# A minibinder against Protein veg, mutation by mutation

Our starting design was a 94-residue minibinder that laid its fourth strand alongside a strand of Protein veg, from Bacillota. All structures and outcomes here are model predictions, untested by experiment.

Target: MNSMDSIRDELRSHIGKTAILKANKGRKKIVTKKGVIDAVYPSIFVVELLGHEQAGRKISFTYSDVLTETVQITVIDDETIKEQDAIIS

Starting design: MIKRRLIKEKRKGERRVTAYILEDEDGKKYLVIRIYDEDGDLNTAAVNKEEIKNKEWEKILEDILNKVLKKYIFYNGYKFVINLLKEKGVIEEQ

A model of the two together, with the target as the first chain:
Amino acid sequence: MNSMDSIRDELRSHIGKTAILKANKGRKKIVTKKGVIDAVYPSIFVVELLGHEQAGRKISFTYSDVLTETVQITVIDDETIKEQDAIIS
Amino acid sequence: MIKRRLIKEKRKGERRVTAYILEDEDGKKYLVIRIYDEDGDLNTAAVNKEEIKNKEWEKILEDILNKVLKKYIFYNGYKFVINLLKEKGVIEEQ
Repeated sequence: MNSMDSIRDELRSHIGKTAILKANKGRKKIVTKKGVIDAVYPSIFVVELLGHEQAGRKISFTYSDVLTETVQITVIDDETIKEQDAIIS
Repeated sequence: MIKRRLIKEKRKGERRVTAYILEDEDGKKYLVIRIYDEDGDLNTAAVNKEEIKNKEWEKILEDILNKVLKKYIFYNGYKFVINLLKEKGVIEEQ
């Protein structure tokens, strides 16, 4: 499985989760955004931005953008929320 | 190894649009159109190069990039680009 397929499969498992994205705009300009992984398509993935100024905006990247660190994604995983509270939920 | 070959880049102020061929590790090629807008957002559209049927696609691509630079793309920029590719006959409508 090539590197782009591996990234696509990983992102697909995280659809619906919140992620922090750091994107390099160029010339030392780093843009940090928070969003929800909205869709994973064969060639690109889409993040819906969070925040009242950006609500409803969608941005998209290729999987090679992740490989080259043009965008760095940190998924906020539900597993970082305590498992031992599962009884109440 | 992932390979990229720049075809063309156009700029207008802080807006920038690039078109390149991406080749993955299996040798599969994609036409990629990447957009940086005034808000710093990155929007990307990609199609499998095998879907490109029109022999004049590079010439048509020039027109597409010019249109993308002129248009404010607030939401689904990748869909806007894909629709332009279909409208201009670079890829077939499905």

The binder's L42 and T44 made backbone hydrogen bonds with target S60 and rested on target F61. Nearby, its D37, D39 and D41 formed salt bridges with target R57. Its I2 and L22 covered target M4, and its Y78 lay against target Y41, I44 and V46.

Each trial mutated the best design so far, which we'll call the template. From here on, residues are the binder's unless marked as the target's.

## 1. Two loop positions

E14->R + F74->L ranked far worse, and the starting design remained the template. The variant could not be placed reliably on the target. E14 had made no stable contact and F74 had only grazed target R57, so the contacts leave this unexplained.

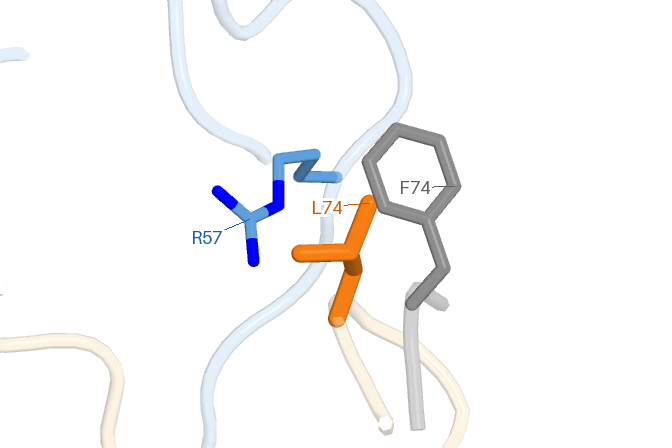
F74->L near target R57, with the variant overlaid on the earlier pose (old side chain gray, new orange, target residues blue). Each close-up shows one of several predicted models, with close polar atoms joined by dashes; the discussion ignores those that don't recur across predictions.

## 2. The third and fourth strands

K28->R + N48->E ranked better and became the template. Neither original residue had held a contact. Now R28 formed a salt bridge with target D5, while E48 just brushed target S43. Arginine's reach toward that acidic side chain is a plausible explanation, though the mutations were never separated.

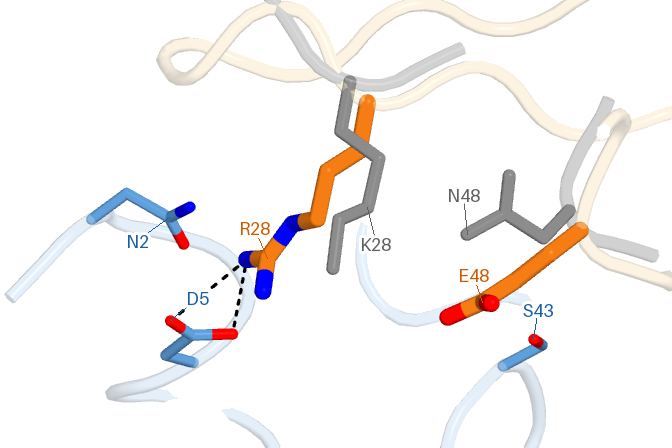
K28->R + N48->E with target N2, D5 and S43.

## 3. Two aspartates

D26->E + D37->L was computed to be unfavorable and was dropped. In its loop, the longer E26 lost the hydrogen bond to target N2 yet stayed near the like charge of target D5. On the third strand, L37 traded a salt bridge with target R57 for a backbone hydrogen bond to target K25. Either loss could have mattered.

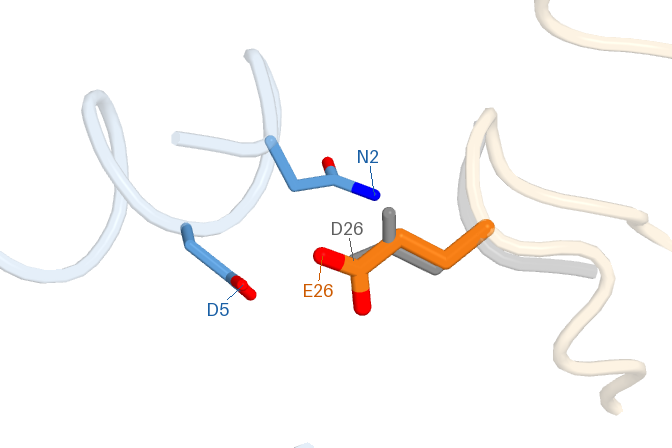
D26->E with target N2 and D5.

## 4. The pairing strand and second helix

With N43->H + Y78->F, the design ranked better, giving us a new template. N43 had only skimmed the target's strand, whereas H43 hydrogen-bonded to the backbone of target K58. F78 gave up tyrosine's hydrogen bond to target Y41 and its contacts with target V46 and S60, but still lay against target Y41 and I44. Perhaps the ring mattered more than the hydroxyl on this largely hydrophobic patch.

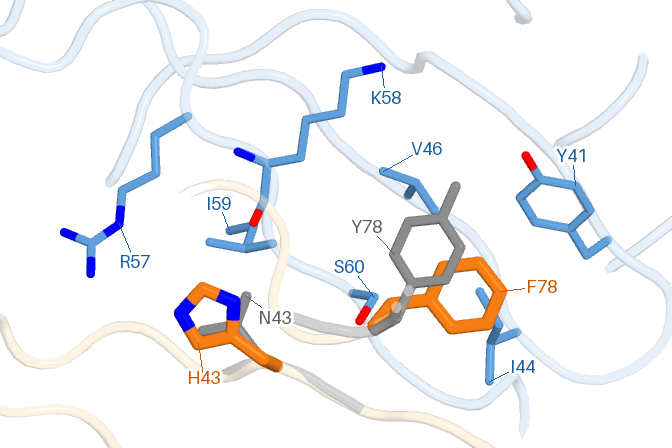
N43->H + Y78->F with target Y41, I44, V46 and R57 through S60.

## 5. An amide and a hydroxyl

D24->Q + F74->Y ranked worse, so the template stood. On the second strand, Q24 kept the hydrogen bond to target N2 and added contact with target M4. Y74 kept its backbone bond to target R57, leaned on that residue and bonded to the backbone of target E53. N76 did leave target K58, but these mostly added contacts hardly explain the result.

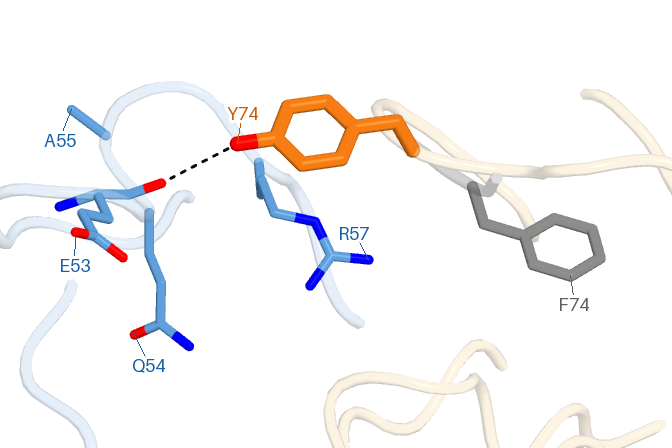
F74->Y with target E53, Q54, A55 and R57.

## 6. Two rings

H43->F + F74->Y was computed to be strongly unfavorable and was discarded. No dependable binding pose emerged. Phenylalanine cannot make the side-chain hydrogen bond that H43 had offered target K58, which may have contributed, although Y74 had also featured in the previous setback.

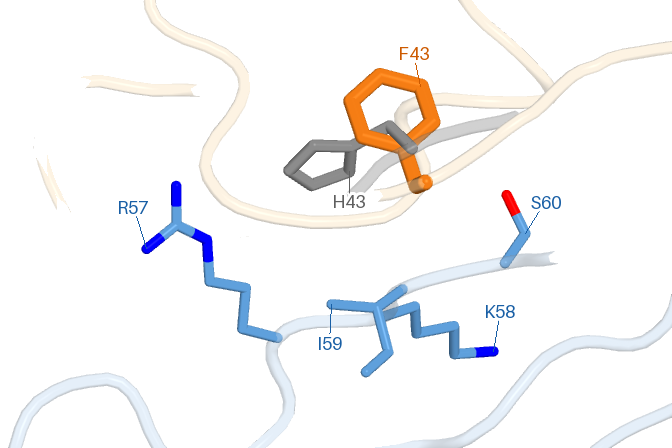
H43->F, overlaid on the earlier pose, with target R57 through S60.

## 7. The second strand

The pair L22->F + D24->G ranked far worse and was set aside. F22 still met target M4 but lost leucine's contact with target S64, and G24 had no side chain to bond with target N2. D26 also let go of target N2, and V32 of target T62. A bulkier ring near a flexible glycine may have unsettled this whole edge.

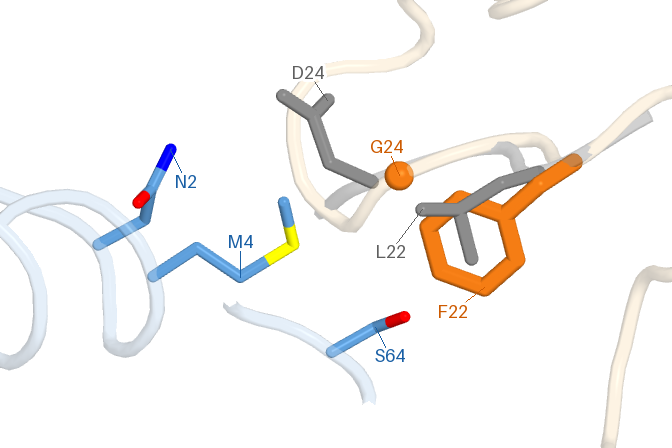
L22->F + D24->G with target N2, M4 and S64.

## 8. Methionine and threonine

L42->M + F78->T also ranked far worse, leaving the template unchanged. M42 preserved leucine's contacts and additionally reached target T70. The small, polar T78 hydrogen-bonded to target S60 but no longer covered target Y41 and I44, and T44 lost a backbone pairing with target S60. Removing the ring looked the likelier cause.

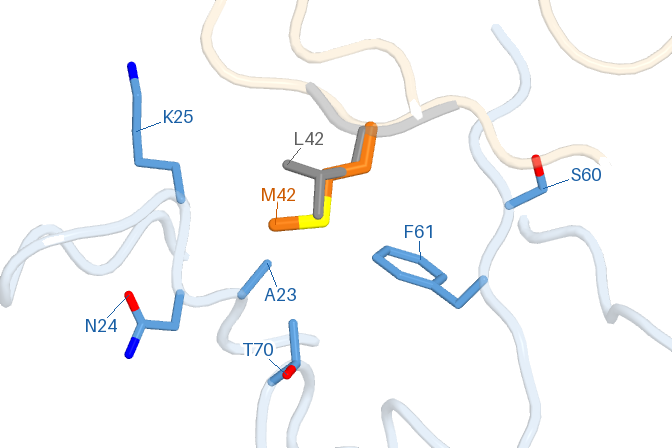
L42->M with target A23, N24, K25, S60, F61 and T70.

## 9. Positions 74 and 78

F74->Q + F78->N was computed to be highly unfavorable and went no further. The binder had no convincing position on the target. Two hydrophobic rings had become polar amides, and asparagine was presumably a poor partner for target Y41 and I44, where F78 had sat.

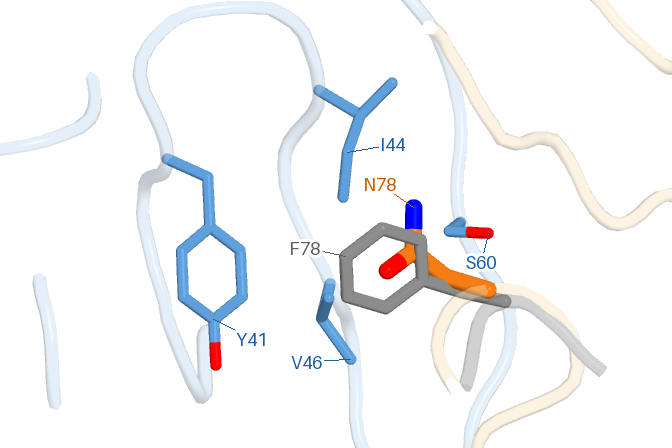
F78->N, overlaid on the earlier pose, with target Y41, I44, V46 and S60.

## 10. A loop and the pairing strand

D39->L + L42->M was computed to be favorable, and we carried both mutations into the template. L39 replaced a salt bridge to target R57 with packing against it, which arginine's long aliphatic stem allows. M42 kept the pairing with target S60 and the contact with target F61, though not with target K25. We cannot divide the credit, but methionine's presence here points further toward T78 as the trouble in trial 8.

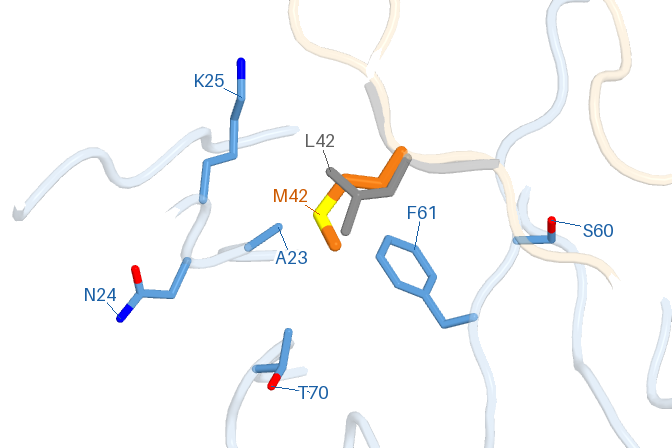
L42->M with target A23, N24, K25, S60, F61 and T70.

## 11. Two smaller side chains

I2->V + H43->N ranked far worse and was not kept. Near the binder's N-terminus, V2 met target M4 and L67 just as isoleucine had. Returning to N43, however, removed the hydrogen bond to target K58 and the packing on target I59, and Y75 lost its hold on target R57 and K58. This suggested that histidine helped secure the strand pairing.

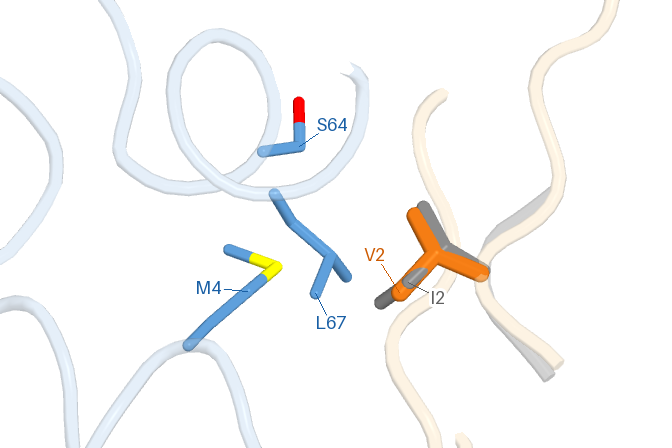
I2->V with target M4, S64 and L67.

## 12. The first helix and a loop

K59->E + F74->I ranked about the same, so we stayed with the template. Position 59 was out of contact with either charge. I74 made a backbone hydrogen bond to target R57, which phenylalanine had only grazed in this template, while Y36 slipped off target K25. Apparently position 74 did not strictly need a ring.

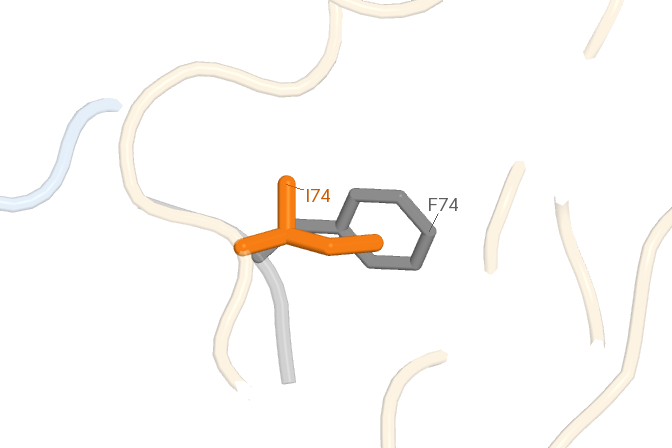
F74->I, with no target residue near enough to draw.

## 13. Two valines

V68->I + V90->I was computed to be roughly neutral and was not adopted. Neither site, one in the first helix and one in a loop, engaged the target before or after. Elsewhere L39 picked up a backbone bond to target K33, and M42 met target A23 and K25, without evident benefit.

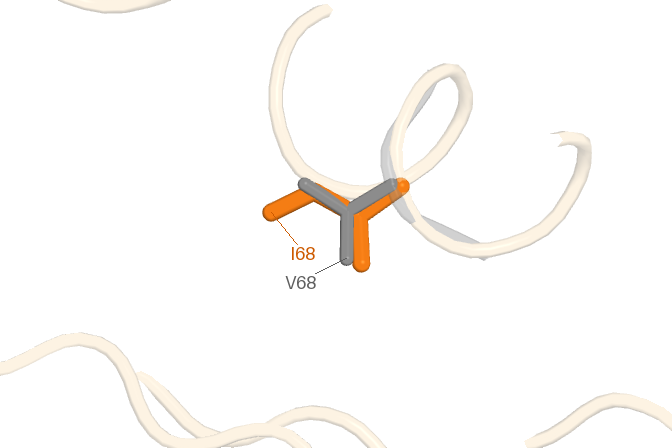
V68->I, with no target residue close enough to show.

## 14. Facing the target's N-terminus

For L22->Y + E25->Q, the ranking was far worse, and the template held. Y22 retained leucine's contacts and added target T62, but R4 lost its hydrogen bond to target S64. In the loop, Q25 kept the bond to the backbone of target S3 but lost glutamate's other bond to that serine. As in trial 7, a ring at 22 may have crowded the site.

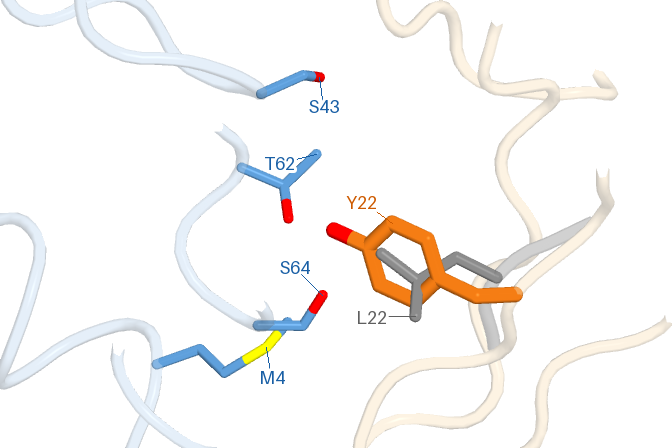
L22->Y with target M4, S43, T62 and S64.

## 15. Two charged residues

R4->M + E25->Y ranked worse and was rejected. On the first strand, R4 had hydrogen-bonded to target S64 and formed a salt bridge with target D65, and methionine did neither. Y25 lost both bonds to target S3, and L22 came off target M4. These polar sites seemed poorly served by more hydrophobic replacements.

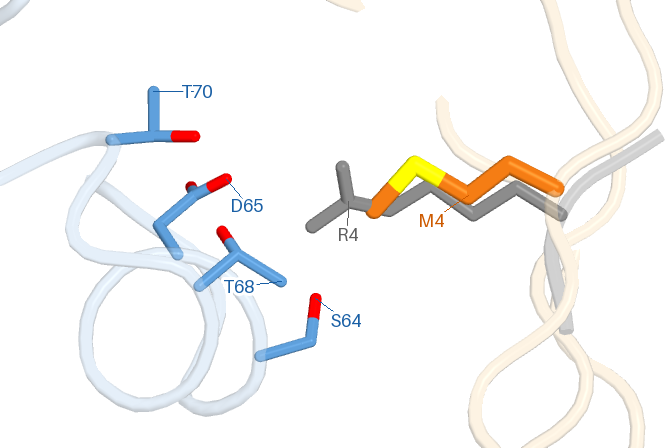
R4->M with target S64, D65, T68 and T70.

## 16. Exchanging leucine and tyrosine

Y36->L + L39->Y left the ranking essentially level, and the template was retained. On the third strand, L36 rested on target K25 as tyrosine had. Y39 made only glancing contact with target R57, while H43 gained a hydrogen bond to it. Both positions appeared to have some latitude.

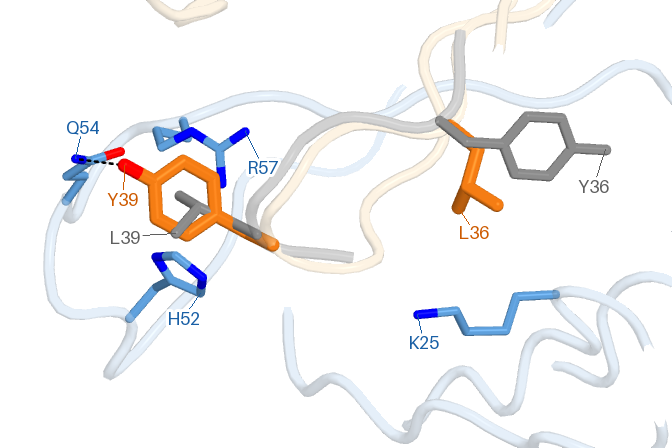
Y36->L + L39->Y with target K25, H52, Q54 and R57.

## 17. Two tyrosines

R4->Y + H43->Y was computed to be unfavorable and was left behind. Y4 still hydrogen-bonded to target S64 but, being uncharged, lost the salt bridge with target D65. Y43 lay against target K58 and I59 without histidine's hydrogen bond, and L39 left target R57. Packing apparently did not make up for the missing polar interactions.

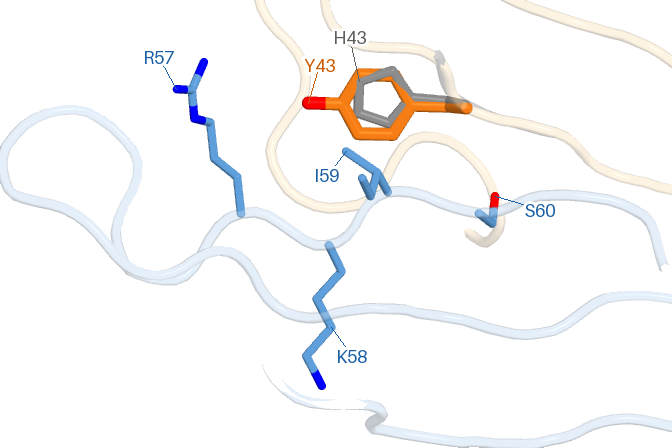
H43->Y with target R57 through S60.

## 18. The second helix

G77->E + F78->V ranked far worse and did not replace the template. G77 had brushed target K58, but E77 found no partner. V78 lost target Y41 and scarcely reached target I44, while the backbone pairings of T44 with target S60 and Y75 with target K58 disappeared. Valine was hydrophobic but probably too short.

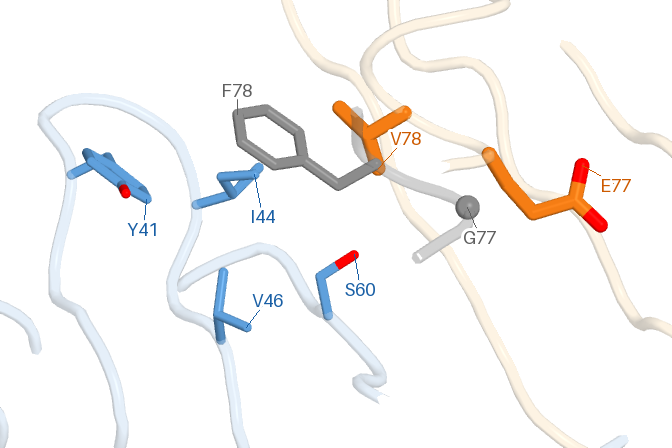
G77->E + F78->V with target Y41, I44, V46 and S60.

## The final design

The best design came from trial 10 and carried K28->R + D39->L + L42->M + N43->H + N48->E + Y78->F. It ranked far better than the start, with a confidently predicted interface.

Final design: MIKRRLIKEKRKGERRVTAYILEDEDGRKYLVIRIYDELGDMHTAAVEKEEIKNKEWEKILEDILNKVLKKYIFYNGFKFVINLLKEKGVIEEQ

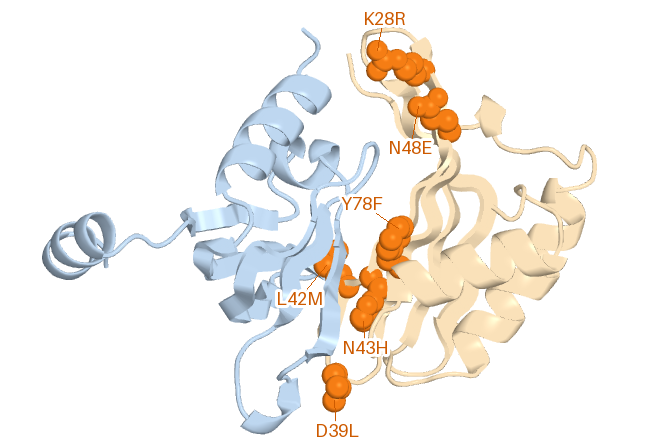
The whole final complex, target pale blue and binder pale orange, with side chains that differ from the start as orange spheres.

## What this target wants

Because mutations came in pairs, the lessons about single positions are inferences. The predictions favored backbone pairing along target K58 to S60, through M42, T44 and Y75. Beside it, they favored histidine at 43, bonding to the backbone of target K58, and an aromatic ring at 78 against target Y41 and I44. Leucine at 39 and methionine at 42 suited target R57 and F61.

Toward the target's N-terminus, they favored aliphatic I2 and L22 on target M4, with D26 and E25 hydrogen-bonding to target N2 and S3. Arginines at 28 and 4 matched the acidic target D5 and D65.

The predictions argued against small residues at 78, rings at 22, replacing H43, and giving up the charge at 4 or 25.